The target is a response regulator receiver protein from Myxococcia, possibly a single domain of it, with the sequence MKSHRVLIVEDDLEIRESLLEILEDQGYEAVGAENGLEALDRLRGPGPQPCLIFLDLMMPRMDGRAFRQEQLRTPELASIPVVVISAFRDLTPIAQEMKAVGLLEKPFQLQEFVSITRRHCPEVTASH

The starting design is a minibinder of 81 residues: SRRRRARRLFRRLRRARQPLARLVQQFRRRGRPSFREFYAGVAEIVREHGVPVDDPDVFRRVARRLFAYVLFGGADLFALQ

Predicted complex (target, then binder):
């Protein structure tokens, strides 16, 4: 069973920090990684596995693609769903190659981002 | 918790809804908006409207939440649940 942890893999600091804050406000535990290697380190480190990964494909060295390939090759990580984020249209072939559960085409609305998170993660309660 | 305090501060910012909305739209019109400049603008609006800020980390989180609207957009600054 997945946790309330969500991983954002995004090299742009402003985008990454802002999305992390939106998720935190919604009650999720948000963790960031600025590249694929850091993303793998996060996944192999302590703590529960994320319920969902948001993966930006527009990182300079195609780190997102390499990250997903390594994730899929690693049995304990392969089942974590990935939503692909990109600035380009017509990502369907890439998302199919990556076995993504969803796509967010930039610019996207914050409501779309929150909705897709809720779809793939356990419901969070406003216990406060 | 800091999350709870950030939500409370964000709710108090409704007093400054109009100037905050104007600030967001001003920064959206820029090609590469700066969080540092946006943060300073939010701080000024908060001071002008007498919204108490006791914890700079809580304030930064709130400013980041508003900056998400600069980067991505949304129907209403206060509509996310």
């Amino acid at each position: 069973m997945k946790s309330h942890r969500v991983l954002i893999v995004e090299d742009d600091l402003e985008i990454r920090e802002s999305l992390l804050e939106i998720l935190e406000d919604q009650g999720y535990e948000a963790v960031g990684a600025e590249n694929g290697l850091e993303a793998l380190d996060r996944l192999r480190g302590p703590g529960p596995q994320p319920c969902l990964i948001f993966l930006d494909l527009m990182m300079p060295r195609m780190d997102g693609r390499a990250f997903r390939q390594e994730q899929l090759r690693t049995p304990e990580l392969a089942s974590i769903p990935v939503v692909v984020i990109s600035a380009f249209r017509d990502l369907t072939p890439i998302a199919q190659e990556m076995k993504a559960v969803g796509l967010l085409e930039k610019p996207f609305q914050l409501q779309e981002f929150v909705s897709i998170t809720r779809r793939h993660c356990p419901e969070v309660t406003a216990s406060h | 918790s800091r999350r709870r305090r950030a939500r409370r501060l964000f709710r108090r910012l409704r007093r400054a809804r109009q100037p905050l909305a104007r600030l967001v739209q001003q920064f959206r019109r820029r090609g590469r908006p700066s969080f540092r400049e946006f943060y300073a603008g939010v701080a000024e609006i908060v001071r002008e409207h007498g919204v108490p800020v006791d914890d700079p980390d809580v304030f930064r989180r709130v400013a980041r939440r508003l900056f998400a609207y600069v980067l991505f957009g949304g129907a209403d600054l206060f509509a996310l649940q």

The target site comprises an acid-rich helical stretch from Leu13 to Gln26, a helical patch around Leu110 and Val114, and neighbouring loop and strand residues. All structures and binding effects described here are computed, and none is measured. The starting design, which has no reliably modelled position on the target, is the first lead.

For F35V, in the binder's second helix, predicted binding is on a par with the current lead. Neither the aromatic ring nor the smaller, branched valine yields a dependable pose, and the swap is not kept.

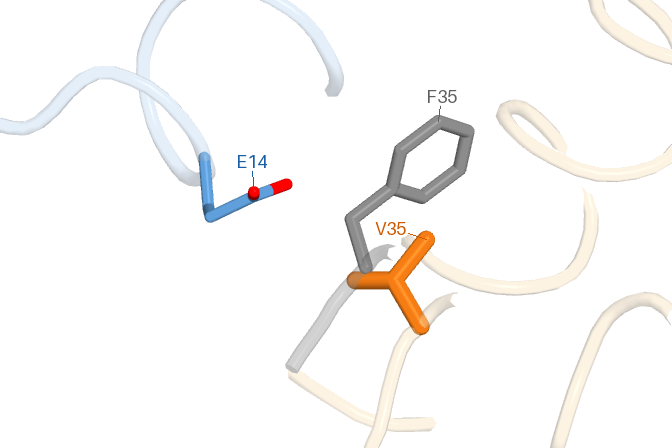
F35V near target Glu14, with the old side chain in gray, the new one in orange and target residues in blue. These views use one predicted model apiece and draw its polar contacts as dashes; the discussion ignores those that don't recur across predictions.

Once L80F is made in the binder's C-terminal loop, the predicted interaction is essentially preserved. The larger hydrophobic group leaves the placement uncertain, and Leu80 stays.

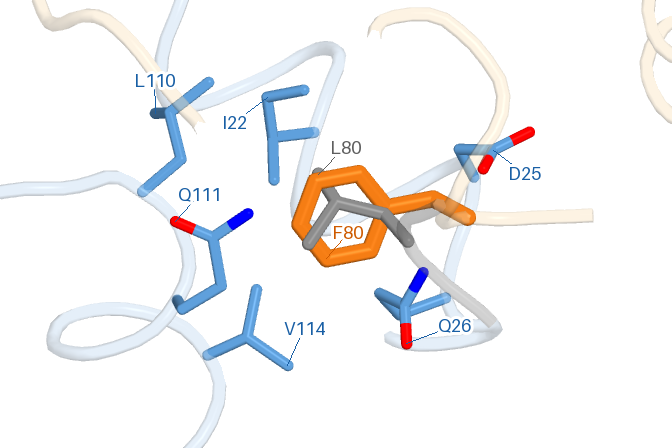
L80F with target Ile22, Leu110, Gln111 and Val114.

Carrying R4P/R65Q/F72Y, the binder forms a weaker predicted interaction than the current lead. The swaps remove positive charges from the first and third helices and add a hydroxyl to a loop ring. Without a trustworthy pose, none can be singled out.

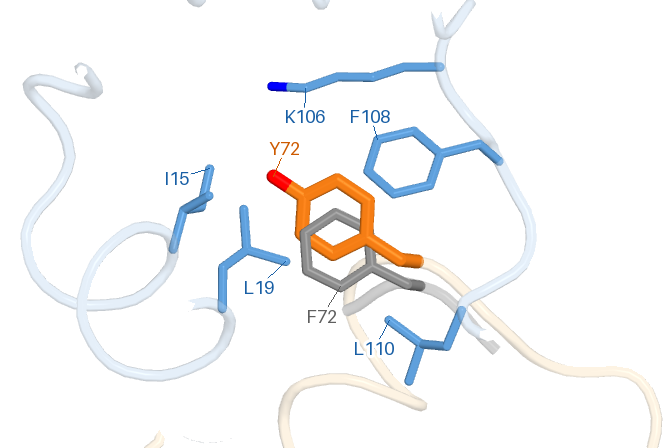
F72Y with target Ile15, Leu19, Phe108 and Leu110.

With R61E, in the third helix, the binder is predicted to bind less tightly. A charge reversal plausibly suits an acidic site poorly, although there are no reliable contacts to confirm this.

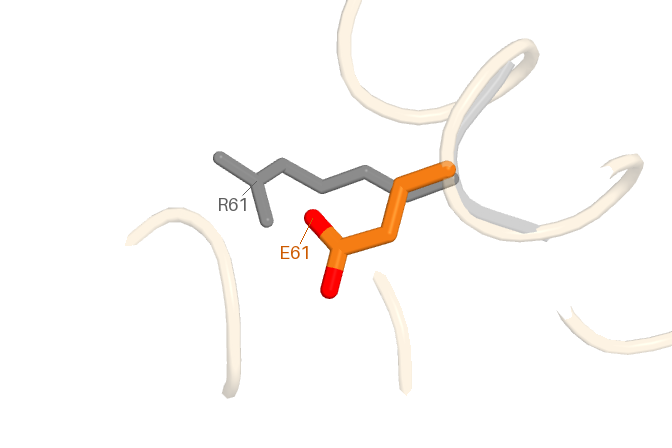
R61E, with the old binder superimposed on the new pose.

When F35Y/F67M/F72Y is introduced, predicted affinity falls. Two binder rings gain hydroxyls, and a third-helix ring becomes a flexible methionine. The pose remains unresolved, as does each swap's contribution.

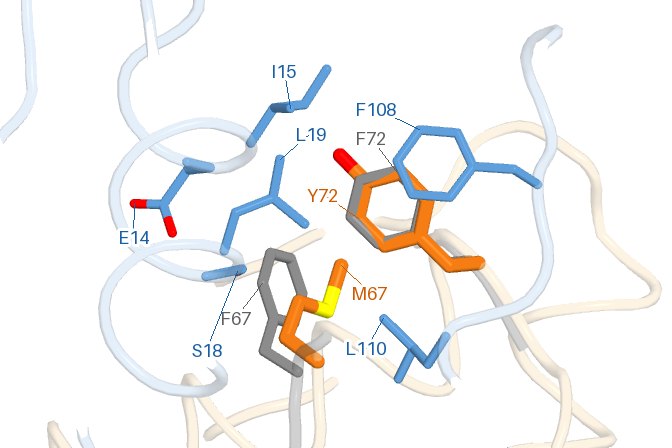
F72Y and F67M with target Glu14, Ile15, Ser18 and Leu110.

For F72D, the direction of predicted binding is downward. A hydrophobic ring in the binder's loop gives way to a small acid, which the target's own acids may repel, but no firm pose supports that inference.

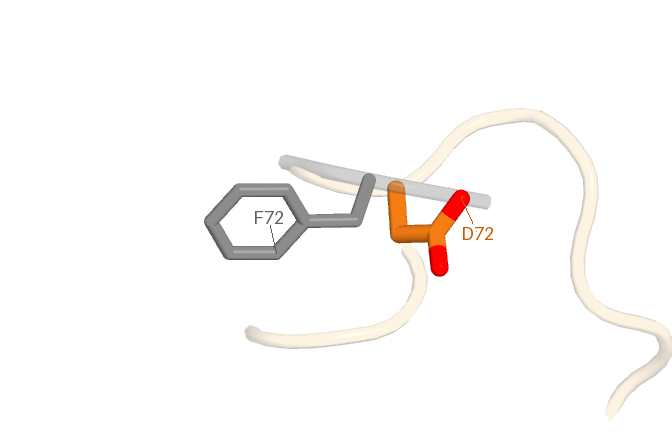
F72D, with the old binder overlaid on the new pose.

The R3F/R7H/R61H variant shows a loss in predicted binding relative to the current lead. It removes three arginines from the first and third helices, perhaps reducing attraction to the target, and its placement is still uncertain. The starting design remains the lead.

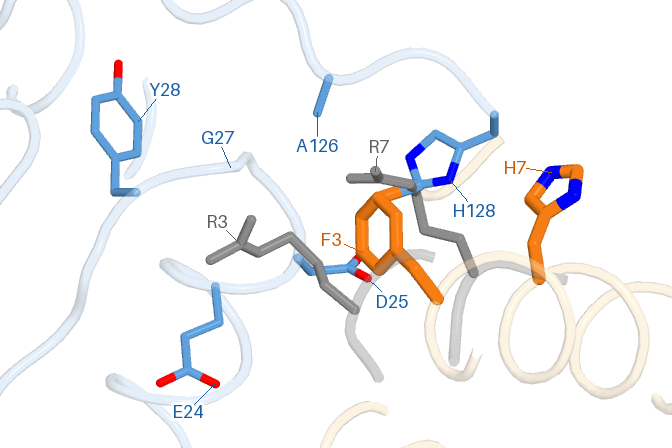
R3F and R7H with target Glu24, Asp25, Tyr28 and His128.

Once R64Y is made, the predicted interaction is greatly strengthened. A well-defined pose emerges, in which binder Tyr64, in the third helix, packs against target Glu17 and Ser18 and forms a backbone hydrogen bond with Ser18. A broad, rigid ring probably seats against this helix better than a flexible arginine, despite the lost charge. This variant becomes the current lead.

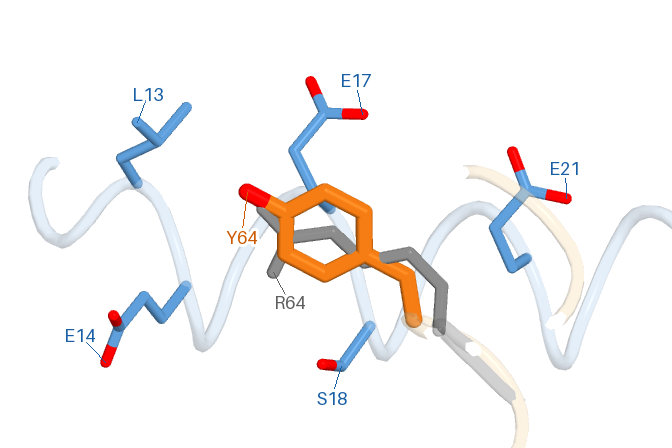
R64Y with target Glu14, Glu17, Ser18 and Glu21.

Carrying R4M, the binder forms a predicted interaction that roughly matches the lead's. Neither arginine nor methionine at this first-helix position holds a lasting contact with the target, which likely explains the indifference. Arg4 is retained.

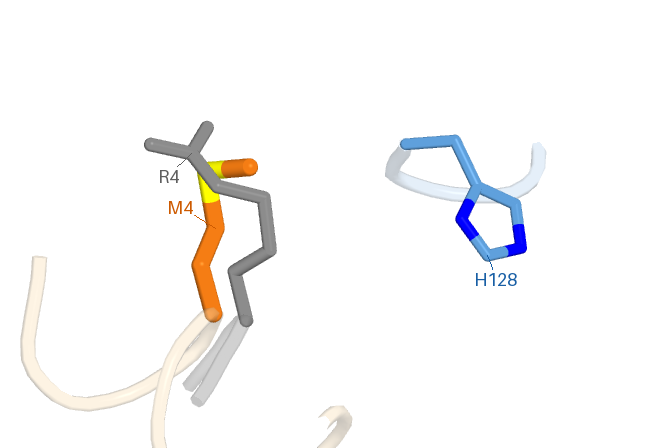
R4M near target His128.

With F67R, the binder is expected to bind less tightly. Binder Phe67 lies against target Glu14, whereas the arginine forms a salt bridge with it. Elsewhere, binder Leu71 gains packing on Glu14 and binder Gln81 a backbone hydrogen bond with target Gln111. These additions evidently do not compensate, suggesting that a ring is worth more here than an exposed charge pair.

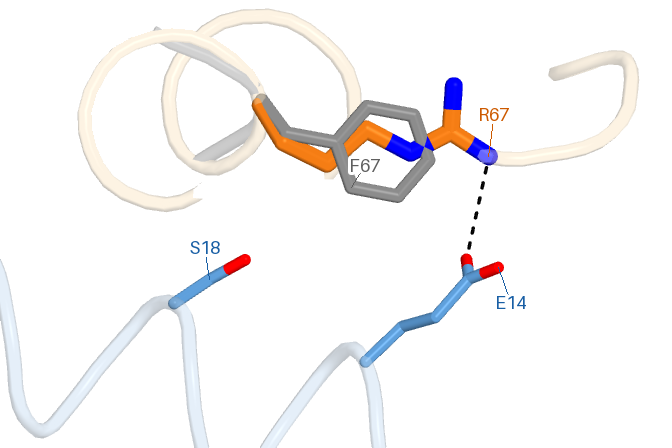
F67R with target Glu14 and Ser18.

When the binder is modified by F35M/Y69M/L80W, its predicted affinity falls sharply. Met35 keeps the packing and backbone hydrogen bond that Phe35 makes with target Glu14. Met69, however, loses the hold of Tyr69 on target Leu110, and Trp80 loses that of Leu80 on target Ile22, Leu110, Gln111 and Val114. Binder Ala68 also leaves Leu110, and Phe72 leaves target Ile15.

New contacts from binder Leu77 to Leu110 and Gln111, and from Arg3 to the backbone of target Glu24, do not offset this. Disrupted hydrophobic packing is the likely cause, though no single swap can be blamed.

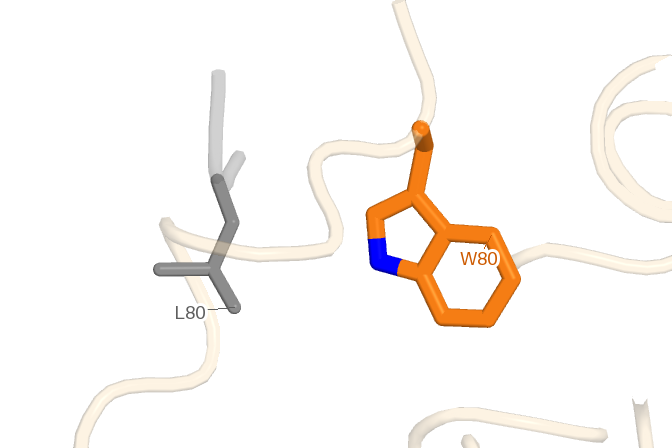
L80W, with the old binder superimposed on the new pose.

R60H, in the third helix, sends predicted binding downward. Neither side chain touches the target consistently, so the contacts do not explain the loss. Weaker long-range attraction to the acidic surface is one possibility.

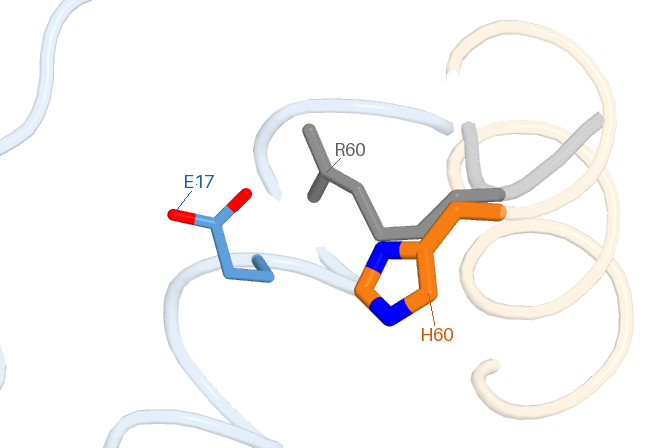
R60H near target Glu17.

For Q25A/F67R/F72I, the result is a large predicted loss relative to the current lead. The pose is no longer reliable. In the lead, binder Gln25 has no persistent contact, Phe67 rests on target Glu14, and Phe72 packs among target Ile15, Leu19, Phe108 and Leu110. Since F67R alone costs less, the other swaps probably add to the damage, with the smaller isoleucine at that hydrophobic patch the likelier contributor.

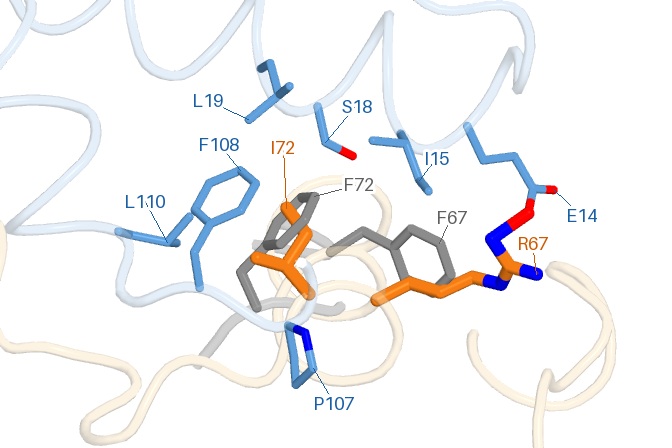
F72I and F67R with target Glu14, Ile15, Leu19, Phe108 and Leu110.

Once F67Y is made, the predicted interaction is strengthened. Tyrosine keeps the ring against target Glu14 and adds a hydrogen bond to it. Binder Arg32 also gains salt bridges with target Asp12 and Glu14, while Phe72 loses contact with target Ile15. Compared with arginine, tyrosine seems to succeed by adding a polar partner without giving up aromatic packing. The current lead now carries R64Y/F67Y.

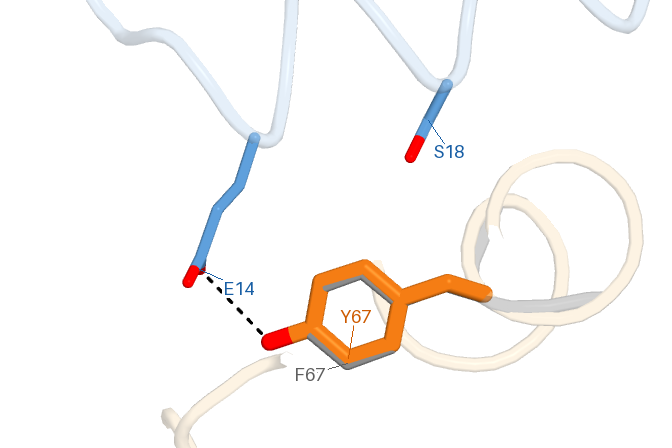
F67Y with target Glu14 and Ser18.

Carrying F10L/Y39R/A75D, the binder forms a stronger predicted interaction than the current lead. Position 10, in the first helix, only grazes target Asp25 before and after. Positions 39, in the second helix, and 75, in a loop, have no sustained contact in either form.

The interface shifts elsewhere. Binder Arg3 exchanges packing on target Glu24 for hydrogen bonds to the backbone of Gly27 and Tyr28. Binder Arg65 gains packing on target Ile22 but loses its salt bridge and backbone hydrogen bond with Glu21. The benefit seems indirect and cannot be assigned to one swap, and all three are carried forward.

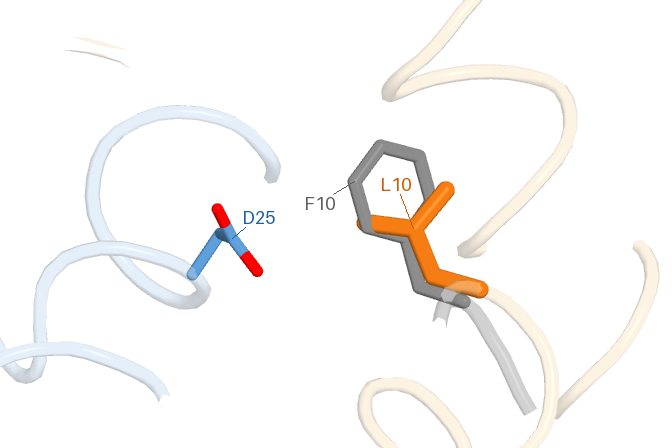
F10L near target Asp25.

With R65I, the binder is predicted to bind less tightly. Binder Arg65 lies across target Glu21, Ile22 and Asp25 and forms a salt bridge with Asp25. Isoleucine still touches both acids but loses the bridge and the Ile22 contact, so length and charge probably both matter.

Elsewhere, binder Ala68 leaves target Ser18, the backbone hydrogen bond of binder Leu80 moves from target Arg118 to Gln26, and Arg3 gains a hydrogen bond to the backbone of target Glu24. Arg65 is kept.

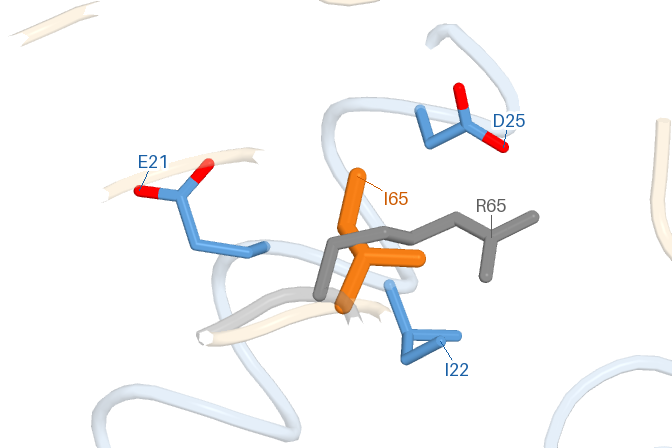
R65I with target Glu21, Ile22 and Asp25.

The best design overall carries F10L/Y39R/R64Y/F67Y/A75D. It has a confidently modelled interface and is predicted to bind far better than the start. Its sequence is SRRRRARRLLRRLRRARQPLARLVQQFRRRGRPSFREFRAGVAEIVREHGVPVDDPDVFRRVAYRLYAYVLFGGDDLFALQ

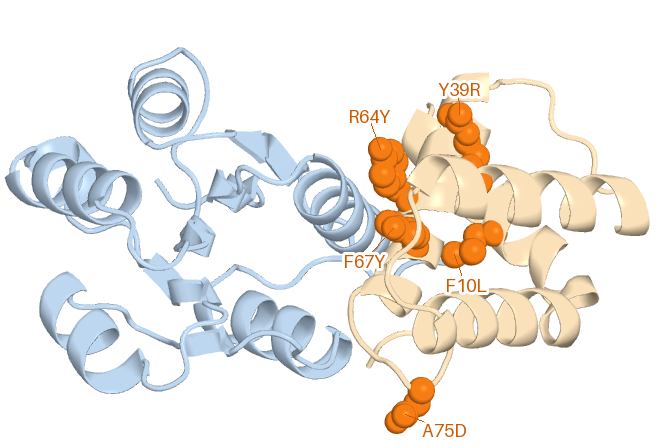
The final complex, with the target in pale blue, the binder in pale orange and the side chains that differ from the start as orange spheres.

Against this target, the predictions favor aromatic residues on the binder's third helix: Tyr64 across target Glu14, Glu17, Ser18 and Glu21, and Tyr67 both packing on and hydrogen bonding to Glu14. They also favor hydrophobic cover beside that helix. Binder Phe72 meets target Ile15, Leu19, Phe108 and Leu110, binder Ala68 and Tyr69 share Leu110, and binder Leu80 reaches Ile22, Leu110 and Val114. Evidence for these hydrophobic positions comes mainly from modelled contacts and combined swaps.

Around this core, the modelled interface pairs binder arginines with target acids: Arg3 with Glu24, Arg32 with Asp12 and Glu14, Arg60 with Glu17, Arg61 with Glu21, and Arg65 with Asp25. The predictions discourage acids at binder positions 61 and 72, replacing Arg60 with histidine or Arg65 with isoleucine, and disturbing the packing around target Leu110. They also discourage placing arginine opposite every acid, because at positions 64 and 67 tyrosine gives the better predicted binding.